Mutations in a minibinder against a Deinococcus response regulator

The target was a response regulator from Deinococcus, possibly just one domain of the protein. Its site combined a helical patch near the N-terminus, a proline-containing loop and a helix toward the C-terminus.

Target sequence: MPQIFIVDDSISVRKALEITFKRHSLDSFSAISAEQALETLAGDPHFDLMMADVIMPGMSGLDLCSELRRDARFDGRPIVLMSGNVDDNIRRQAREVGANGVLRKPFSPDELIPMVEGLLRAAEAAAAPVEAPTPEPVQPEPVQPQPTQPAAHHAPSELERLVAEYRRRGDVEDLIVVDAQGQIVLPSGDAGAPGAAQRLPMYARHFVATASVIGQHLLGDELQAVTLRYAGREAIFHPLGGLLVIAVTRADLKTLN

Starting binder, 63 residues: SERERKKREVRKQAVDLKEKNEEHLEFLEITKDMNPEERGPQIEFVKGQIKIVEDLIKSIDNS

In silico complex, binder last:
């Protein structure tokens, strides 16, 4: 049974994670601080994945992650950071210290469990004595903001086409892509301050899931997108396989009205 | 028949969605100090989703 090491100073967070992990056939143990986590690991360093809060009294989760990455004993062990505020700066810092993912609080079991299970599977595959890597098959370099020139290259993936369409529009206020593990994979890297779309994924997943059931039951058809139109904005959610594209646009001068 | 198979598949999707929403609600109810500004609206939202999915299951069963 995989062992999850939870590092968070909140009793309620540790309890909720322990209950959720147990329900999903995952074991856990916890520490109330980064310092206590390091003491625990000095005695018995076994864990399969760590979840650490970014903001804690004393040493931060970012500092903890950085310390573990300097220690060869924990090479390849996934580390997921948790933060009440996740913007492009926090995602960049997490990558710089070697974290494998970031969860925005509050998160749901639907965000938590696929991410943890995916990272555990990836870590198990990488630990095999003879590496049998499967390159990322049909999702090439994710939509990092490098332009794909549609007229001068191979046909882009459906994701790349959709992202490019939004990037050509002058009315897009925010655009993100969320992967099957709940990670925001666009914007990638050093994008600016968080926009409205960064708080939408939990709600968007619920709307898409419910609308998909409605479409299958009442229309016998597959959901393509959910559009929420407000007085000054639209929020558009595109499920694409295991990915979710979320765009926020200004609702002005659209010909569709 | 294919119609019965599709009905079972859609019903399973709806039941799974209800169970996931119920687990999400329980998680929010336990984590009282996790971002309380967003927690309350999320609890109300998830409760509404559970009711919608319950109604969908009834609709599927009556189809």
């Amino acid at each position: 049974m995989p062992q999850i090491f939870i590092v968070d100073d909140s009793i309620s967070v540790r309890k909720a994670l322990e209950i959720t992990f147990k329900r999903h056939s995952l074991d856990s143990f916890s520490a109330i601080s980064a310092e206590q986590a390091l003491e625990t690991l000095a005695g018995d360093p076994h864990f399969d994945l760590m979840m650490a809060d970014v903001i804690m009294p004393g040493m931060s989760g970012l500092d903890l992650c950085s310390e573990l990455r300097r220690d060869a004993r924990f090479d390849g062990r996934p580390i997921v950071l948790m933060s009440g505020n996740v913007d492009d700066n926090i995602r960049r810092q997490a990558r710089e210290v070697g974290a494998n993912g970031v969860l925005r609080k509050p998160f749901s079991p639907d965000e938590l469990i696929p991410m943890v299970e995916g990272l555990l599977r990836a870590a198990e595959a990488a630990a095999a004595p003879v590496e049998a890597p499967t390159p990322e098959p049909v999702q090439p370099e994710p939509v990092q903001p490098q332009p794909t020139q549609p007229a001068a290259h191979h046909a882009p993936s459906e994701l790349e086409r959709l992202v490019a369409e939004y990037r050509r529009r002058g009315d897009v206020e925010d655009l993100i892509v969320v992967d099957a593990q709940g990670q925001i994979v666009l914007p990638s890297g050093d994008a600016g301050a968080p926009g409205a779309a960064q708080r939408l994924p939990m709600y968007a997943r619920h709307f898409v899931a419910t609308a998909s059931v409605i479409g299958q039951h009442l229309l016998g058809d597959e959901l393509q997108a959910v559009t929420l139109r407000y007085a000054g904005r639209e929020a558009i959610f595109h499920p694409l396989g295991g990915l979710l594209v979320i765009a926020v646009t200004r609702a002005d001068l659209k010909t569709l009205n | 028949s294919e119609r019965e198979r599709k009905k079972r598949e859609v019903r399973k999707q709806a039941v799974d969605l209800k169970e996931k929403n119920e687990e999400h609600l329980e998680f929010l109810e336990i984590t009282k100090d996790m971002n309380p500004e967003e927690r309350g609206p999320q609890i109300e939202f998830v409760k509404g989703q559970i009711k919608i999915v319950e109604d969908l299951i009834k609709s599927i069963d009556n189809s």

The binder's first helix lay against target A16, L17, R23 and H24 and the stretch from K105 to D110. Its second followed the target helix from R199 to H217. All structures, contacts and binding effects described here came from structure-based prediction, and none was measured. Each mutant was made from the running best and compared with it. Mutations always refer to the binder.

Mutant 1. K20H+Q49T underperformed the starting design in silico. Binder K20 had rested against target D110, while Q49 had touched target H206 and hydrogen-bonded to T210. The mutant could not be placed reliably on the target, and neither mutation could be blamed individually. Both were dropped.

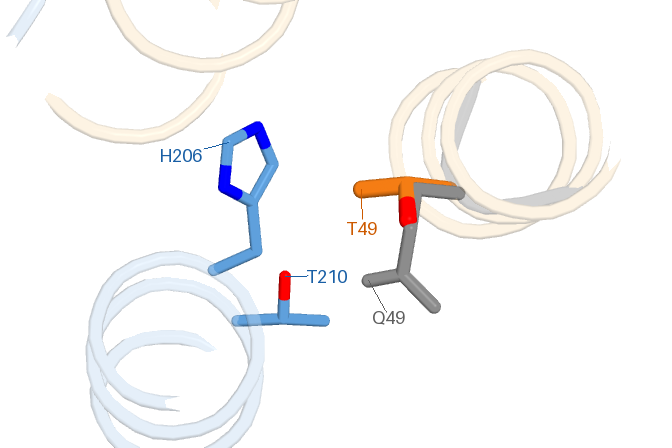
Q49T is shown near target H206 and T210, with the old side chain gray, the new one orange and target residues blue. Only one of the repeated predictions is pictured each time, with dashes for its possible hydrogen bonds; some don't hold up in repeat predictions, and the text doesn't count them.

Mutant 2. R39Y+Q42L outperformed the starting design in silico and became the running best. Binder R39 had lacked a steady partner, whereas Y39 lay against target P106. Binder L42 kept the glutamine's contacts with target M202 and Y203, adding P106 and a backbone hydrogen bond with Y203. Elsewhere, binder I30 and T31 reached target S12, while some contacts lapsed, including the bond from binder D33 to target S10. An aromatic ring and a leucine plausibly suited the nonpolar surface around the proline, though their contributions were not separated.

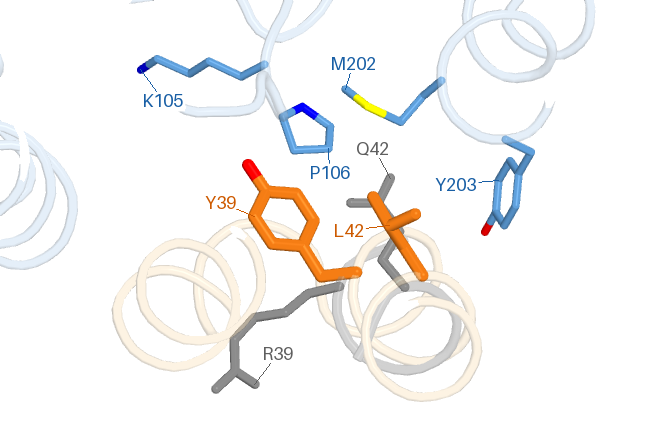
R39Y+Q42L is shown with target K105, P106, M202 and Y203.

Mutant 3. E23L underperformed the running best by a wide margin in silico. Binder E23 had formed a salt bridge with target R23 and a hydrogen bond with target H24. Leucine can make neither, which probably explains why no dependable binding arrangement emerged.

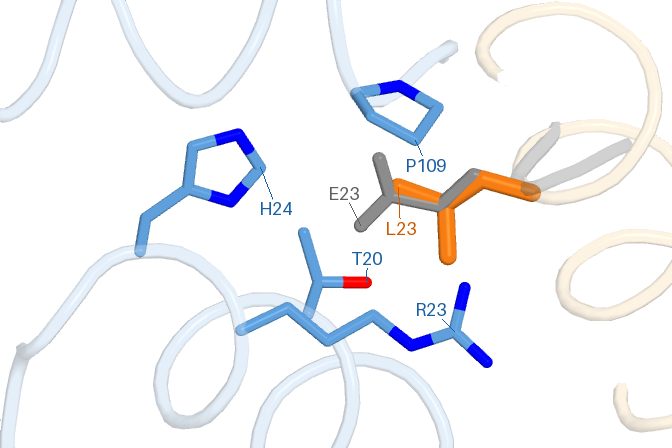
E23L appears beside target T20, R23, H24 and P109.

Mutant 4. P41A roughly matched the running best in silico and was not kept. Proline and alanine alike only grazed target Y203, and a few contacts elsewhere disappeared. Alanine generally suits a helix better, but brought no evident advantage at this peripheral position.

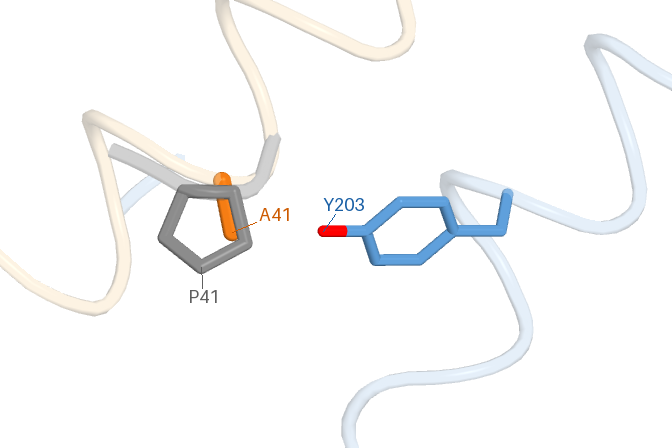
P41A is drawn next to target Y203.

Mutant 5. With Q49M, computed performance stayed about level, so glutamine remained. Methionine exchanged the hydrogen bond to target T210 for packing against H206, suggesting that the bond was either dispensable or compensated for.

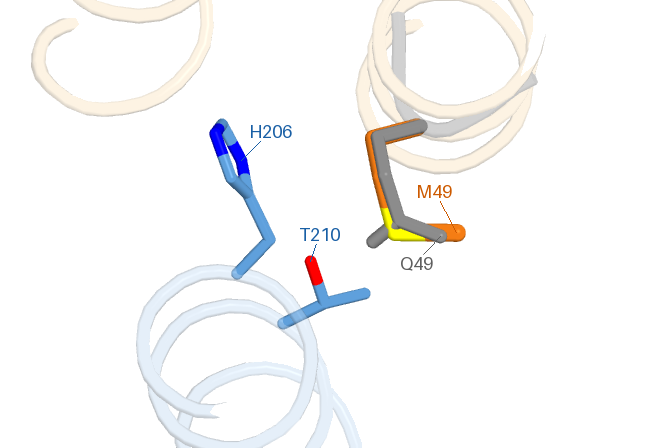
Q49M is shown with target H206 and T210.

Mutant 6. Y39R+L56A greatly underperformed in silico and was discarded. Restoring arginine removed that position's contact with target P106. Further along the second helix, binder L56 had covered target V213 and I214, whereas alanine merely brushed H217. Uncovering these two nonpolar patches probably caused the decline, in unknown proportions.

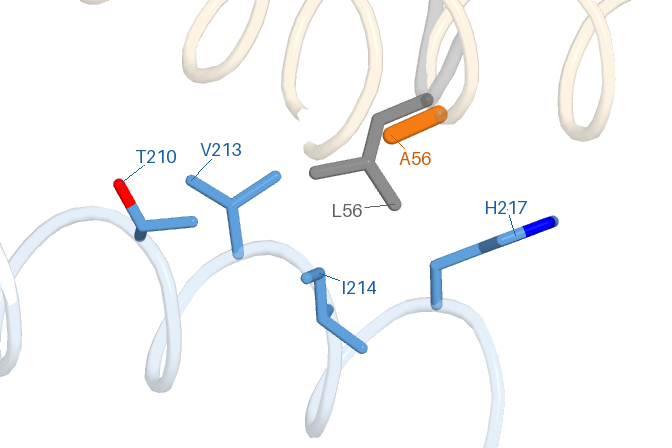
L56A appears with target T210, V213, I214 and H217.

Mutant 7. Q49N performed on a par with the running best in silico and was not adopted. The shorter amide hydrogen-bonded to target H206 instead of T210. Tolerance of both asparagine and methionine cast suspicion on K20H in mutant 1, although threonine, branched and less suited to helices, was never tested alone.

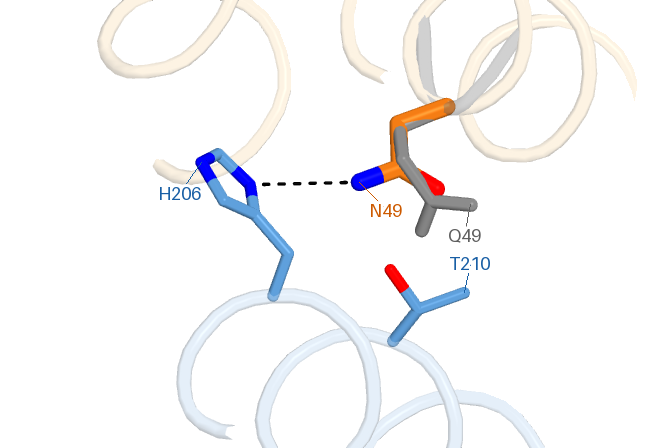
Q49N is drawn beside target H206 and T210.

Mutant 8. E23F+L42A underperformed severely in silico, leaving the running best unchanged. The mutations removed the glutamate that paired with target R23 and H24 and the leucine that nestled against target P106, M202 and Y203. No trustworthy complex was predicted. This echoed E23L, so the cost of L42A itself remained unclear.

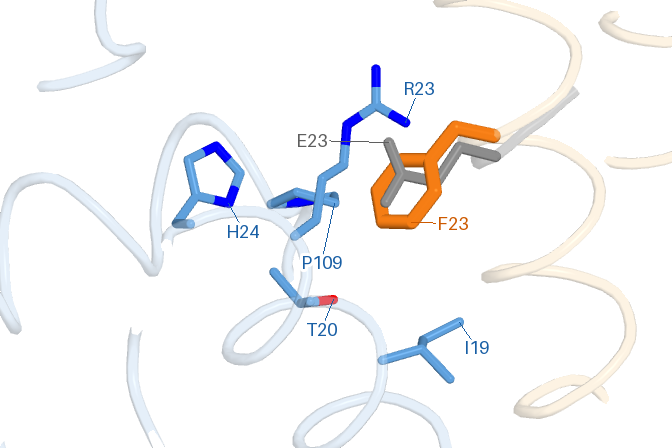
E23F is shown among target I19, T20, R23, H24 and P109.

Mutant 9. T31M underperformed in silico and was set aside. In the binder's first helix, T31 had sat against target S12 and V13, while methionine reached A16 instead. The longer side chain may have been unable to fit where the compact threonine did.

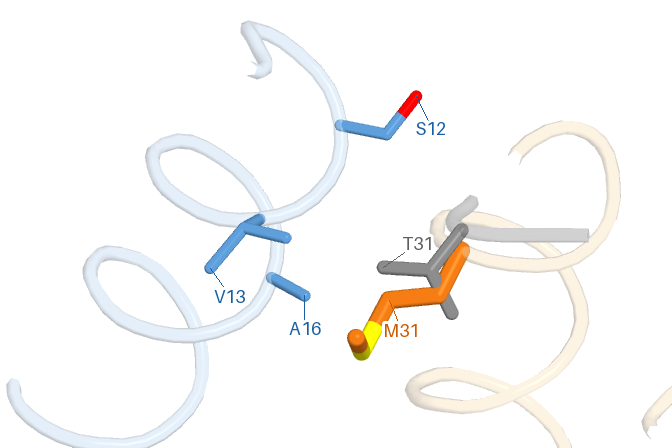
T31M appears with target S12, V13 and A16.

Mutant 10. F45L came out about even in silico, and phenylalanine stayed. Leucine retained target Y203 and H206 but lost F207, while binder Q49 gained contact with target H206. A smaller hydrophobic side chain apparently sufficed on this aromatic patch.

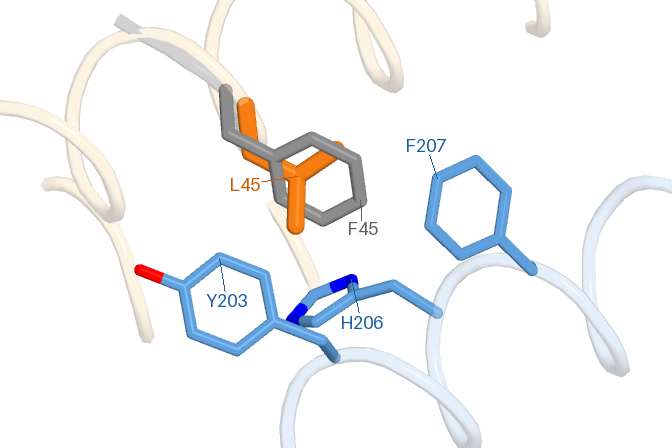
F45L is drawn against target Y203, H206 and F207.

Mutant 11. H24Y made little difference in silico and was not carried forward. Binder H24 had touched target S108, P109 and M202 and hydrogen-bonded to H206. Tyrosine gave up that bond and the M202 contact but reached target F107, perhaps an even trade.

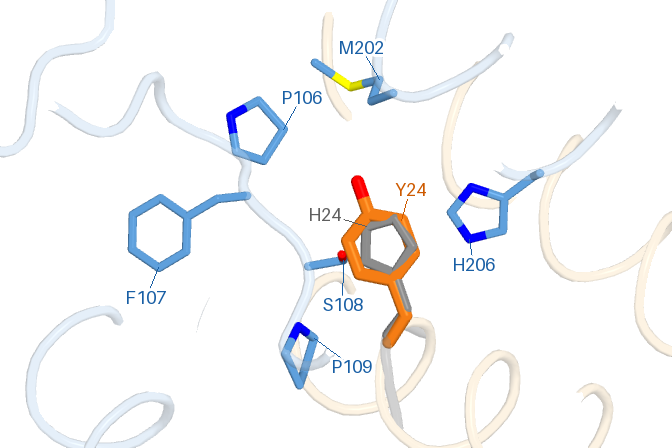
Binder H24Y is shown with target P106, F107, S108, P109, M202 and H206.

Mutant 12. Q13K+I60N outperformed the running best in silico, and both mutations were kept. Binder Q13 had leaned on target V213, whereas lysine hydrogen-bonded to Q216. Near the binder's C-terminus, N60 still touched target H217 but lacked the backbone hydrogen bond that I60 had made. The lysine's new bond was a plausible source of the gain, but a polar residue at the helix end could also have helped.

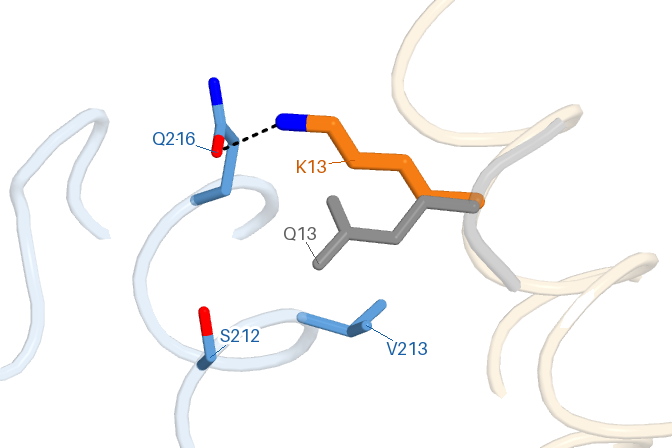
Q13K appears near target S212, V213 and Q216.

Mutant 13. L42M+S59D underperformed the new running best in silico and was dropped. Methionine still met target M202 and Y203 but lost P106 and the backbone hydrogen bond. Binder D59 preserved the serine's hydrogen bond to target H217. The contacts pointed toward a poorer fit at position 42, without excluding a cost from the added charge.

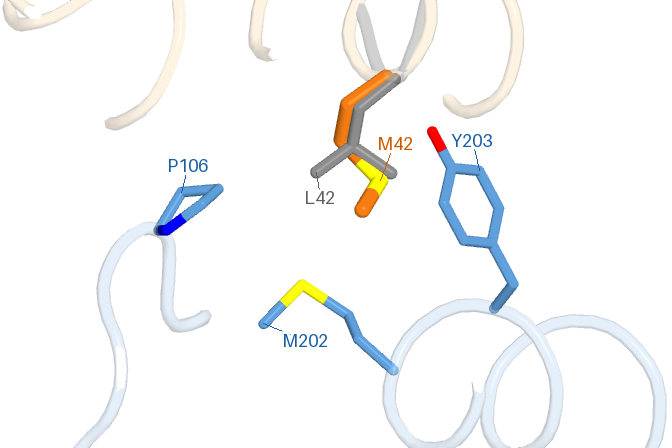
L42M is shown with target P106, M202 and Y203.

Mutant 14. For E26Q+F27M, the result was a large underperformance in silico, and neither was retained. Binder E26 had formed a salt bridge with target R23, and F27 had settled among target A16, L17, F107 and P109. The mutant's position on the target was uncertain. Losing the charge, the ring or both could have been responsible.

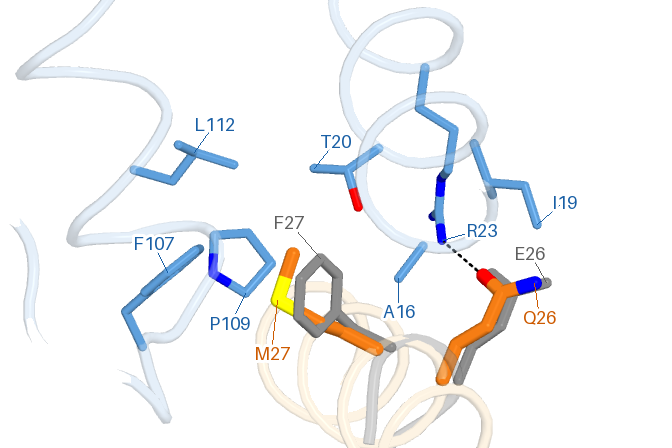
E26Q+F27M is drawn with target residues including A16, R23, F107 and P109.

Mutant 15. F45Y underperformed in silico, so phenylalanine again remained. Tyrosine kept the packing against target Y203, H206 and F207 and added hydrogen bonds to the backbone of Y203 and F207. These contacts did not explain the decline, though stripping water from the hydroxyl may have cost more than the bonds returned.

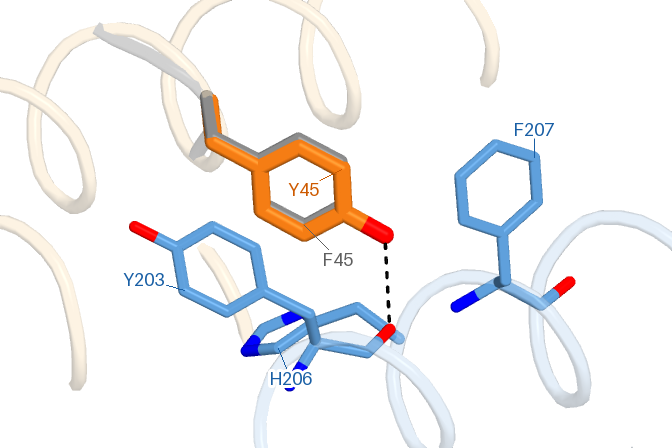
F45Y appears beside target Y203, H206 and F207.

Mutant 16. M34E outperformed the running best in silico and replaced it. At the end of the binder's first helix, methionine had touched target S10 and V13. Glutamate kept the V13 contact, hydrogen-bonded to S10 and formed a salt bridge with target K105. Its carboxylate evidently suited the neighboring hydroxyl and positive charge, and here the gain belonged to a single mutation.

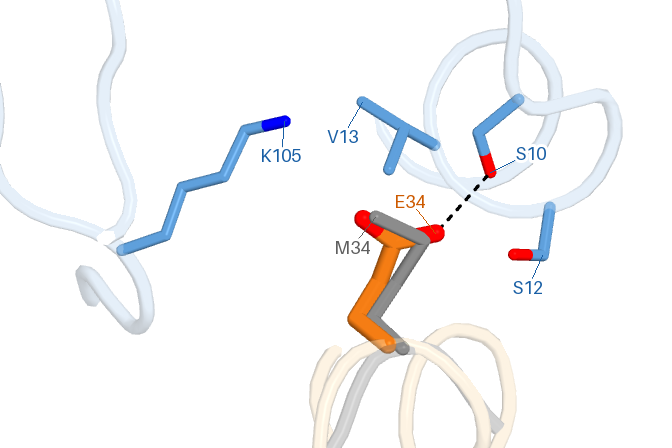
M34E is shown with target S10, S12, V13 and K105.

Mutant 17. Y39E underperformed in silico and was not kept. Glutamate still touched target P106, but the salt bridge between binder E34 and target K105 disappeared. Another acid near binder E34 and E38 may have disturbed that pairing, while offering the proline less nonpolar surface than tyrosine had.

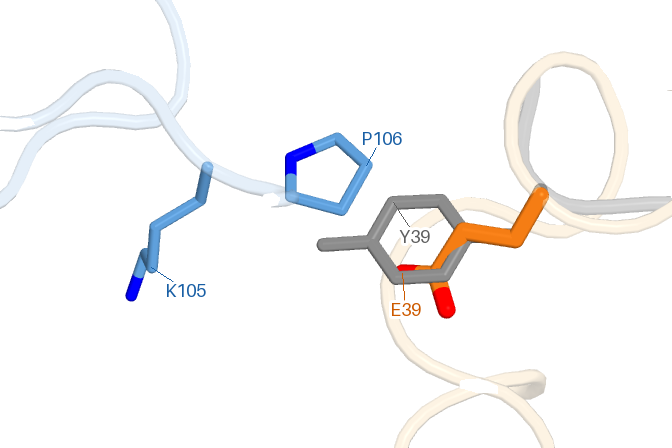
Y39E is drawn next to target K105 and P106.

The overall best was mutant 16, carrying Q13K+M34E+R39Y+Q42L+I60N. It far outperformed the starting design in silico, with a confidently predicted interface.

Final sequence: SERERKKREVRKKAVDLKEKNEEHLEFLEITKDENPEEYGPLIEFVKGQIKIVEDLIKSNDNS

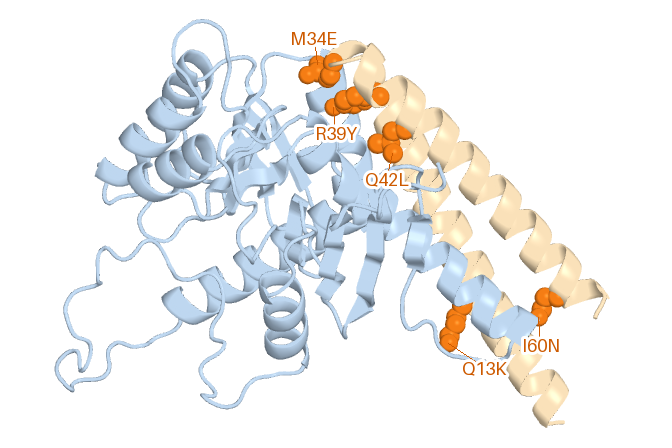
The whole final complex is shown with the target pale blue, the binder pale orange and side chains that differ from the start as orange spheres.

The predictions favored a binder with a hydrophobic center bordered by acids. Binder F27 lay among target A16, L17, F107 and P109, binder Y39 and L42 covered target P106, and binder L56 covered target V213 and I214, although F27, L42 and L56 were changed only in paired mutants. Position 45 accepted phenylalanine or leucine against target Y203 and H206. Among the acids, binder E23 and E26 faced target R23, and binder E34 faced target K105, with single mutations supporting E23 and E34. Binder E38 bridged target R104 and R199 but was never varied. Binder K13 and N60 were favored together, near target Q216 and H217.

Binder positions 24, 41 and 49 tolerated the single substitutions tried, without gain. The predictions argued against a hydrophobic residue at 23, a long methionine at 31, an acid at 39 and a tyrosine hydroxyl at 45, and suggested caution in trimming the nonpolar side chains at 27, 42 and 56.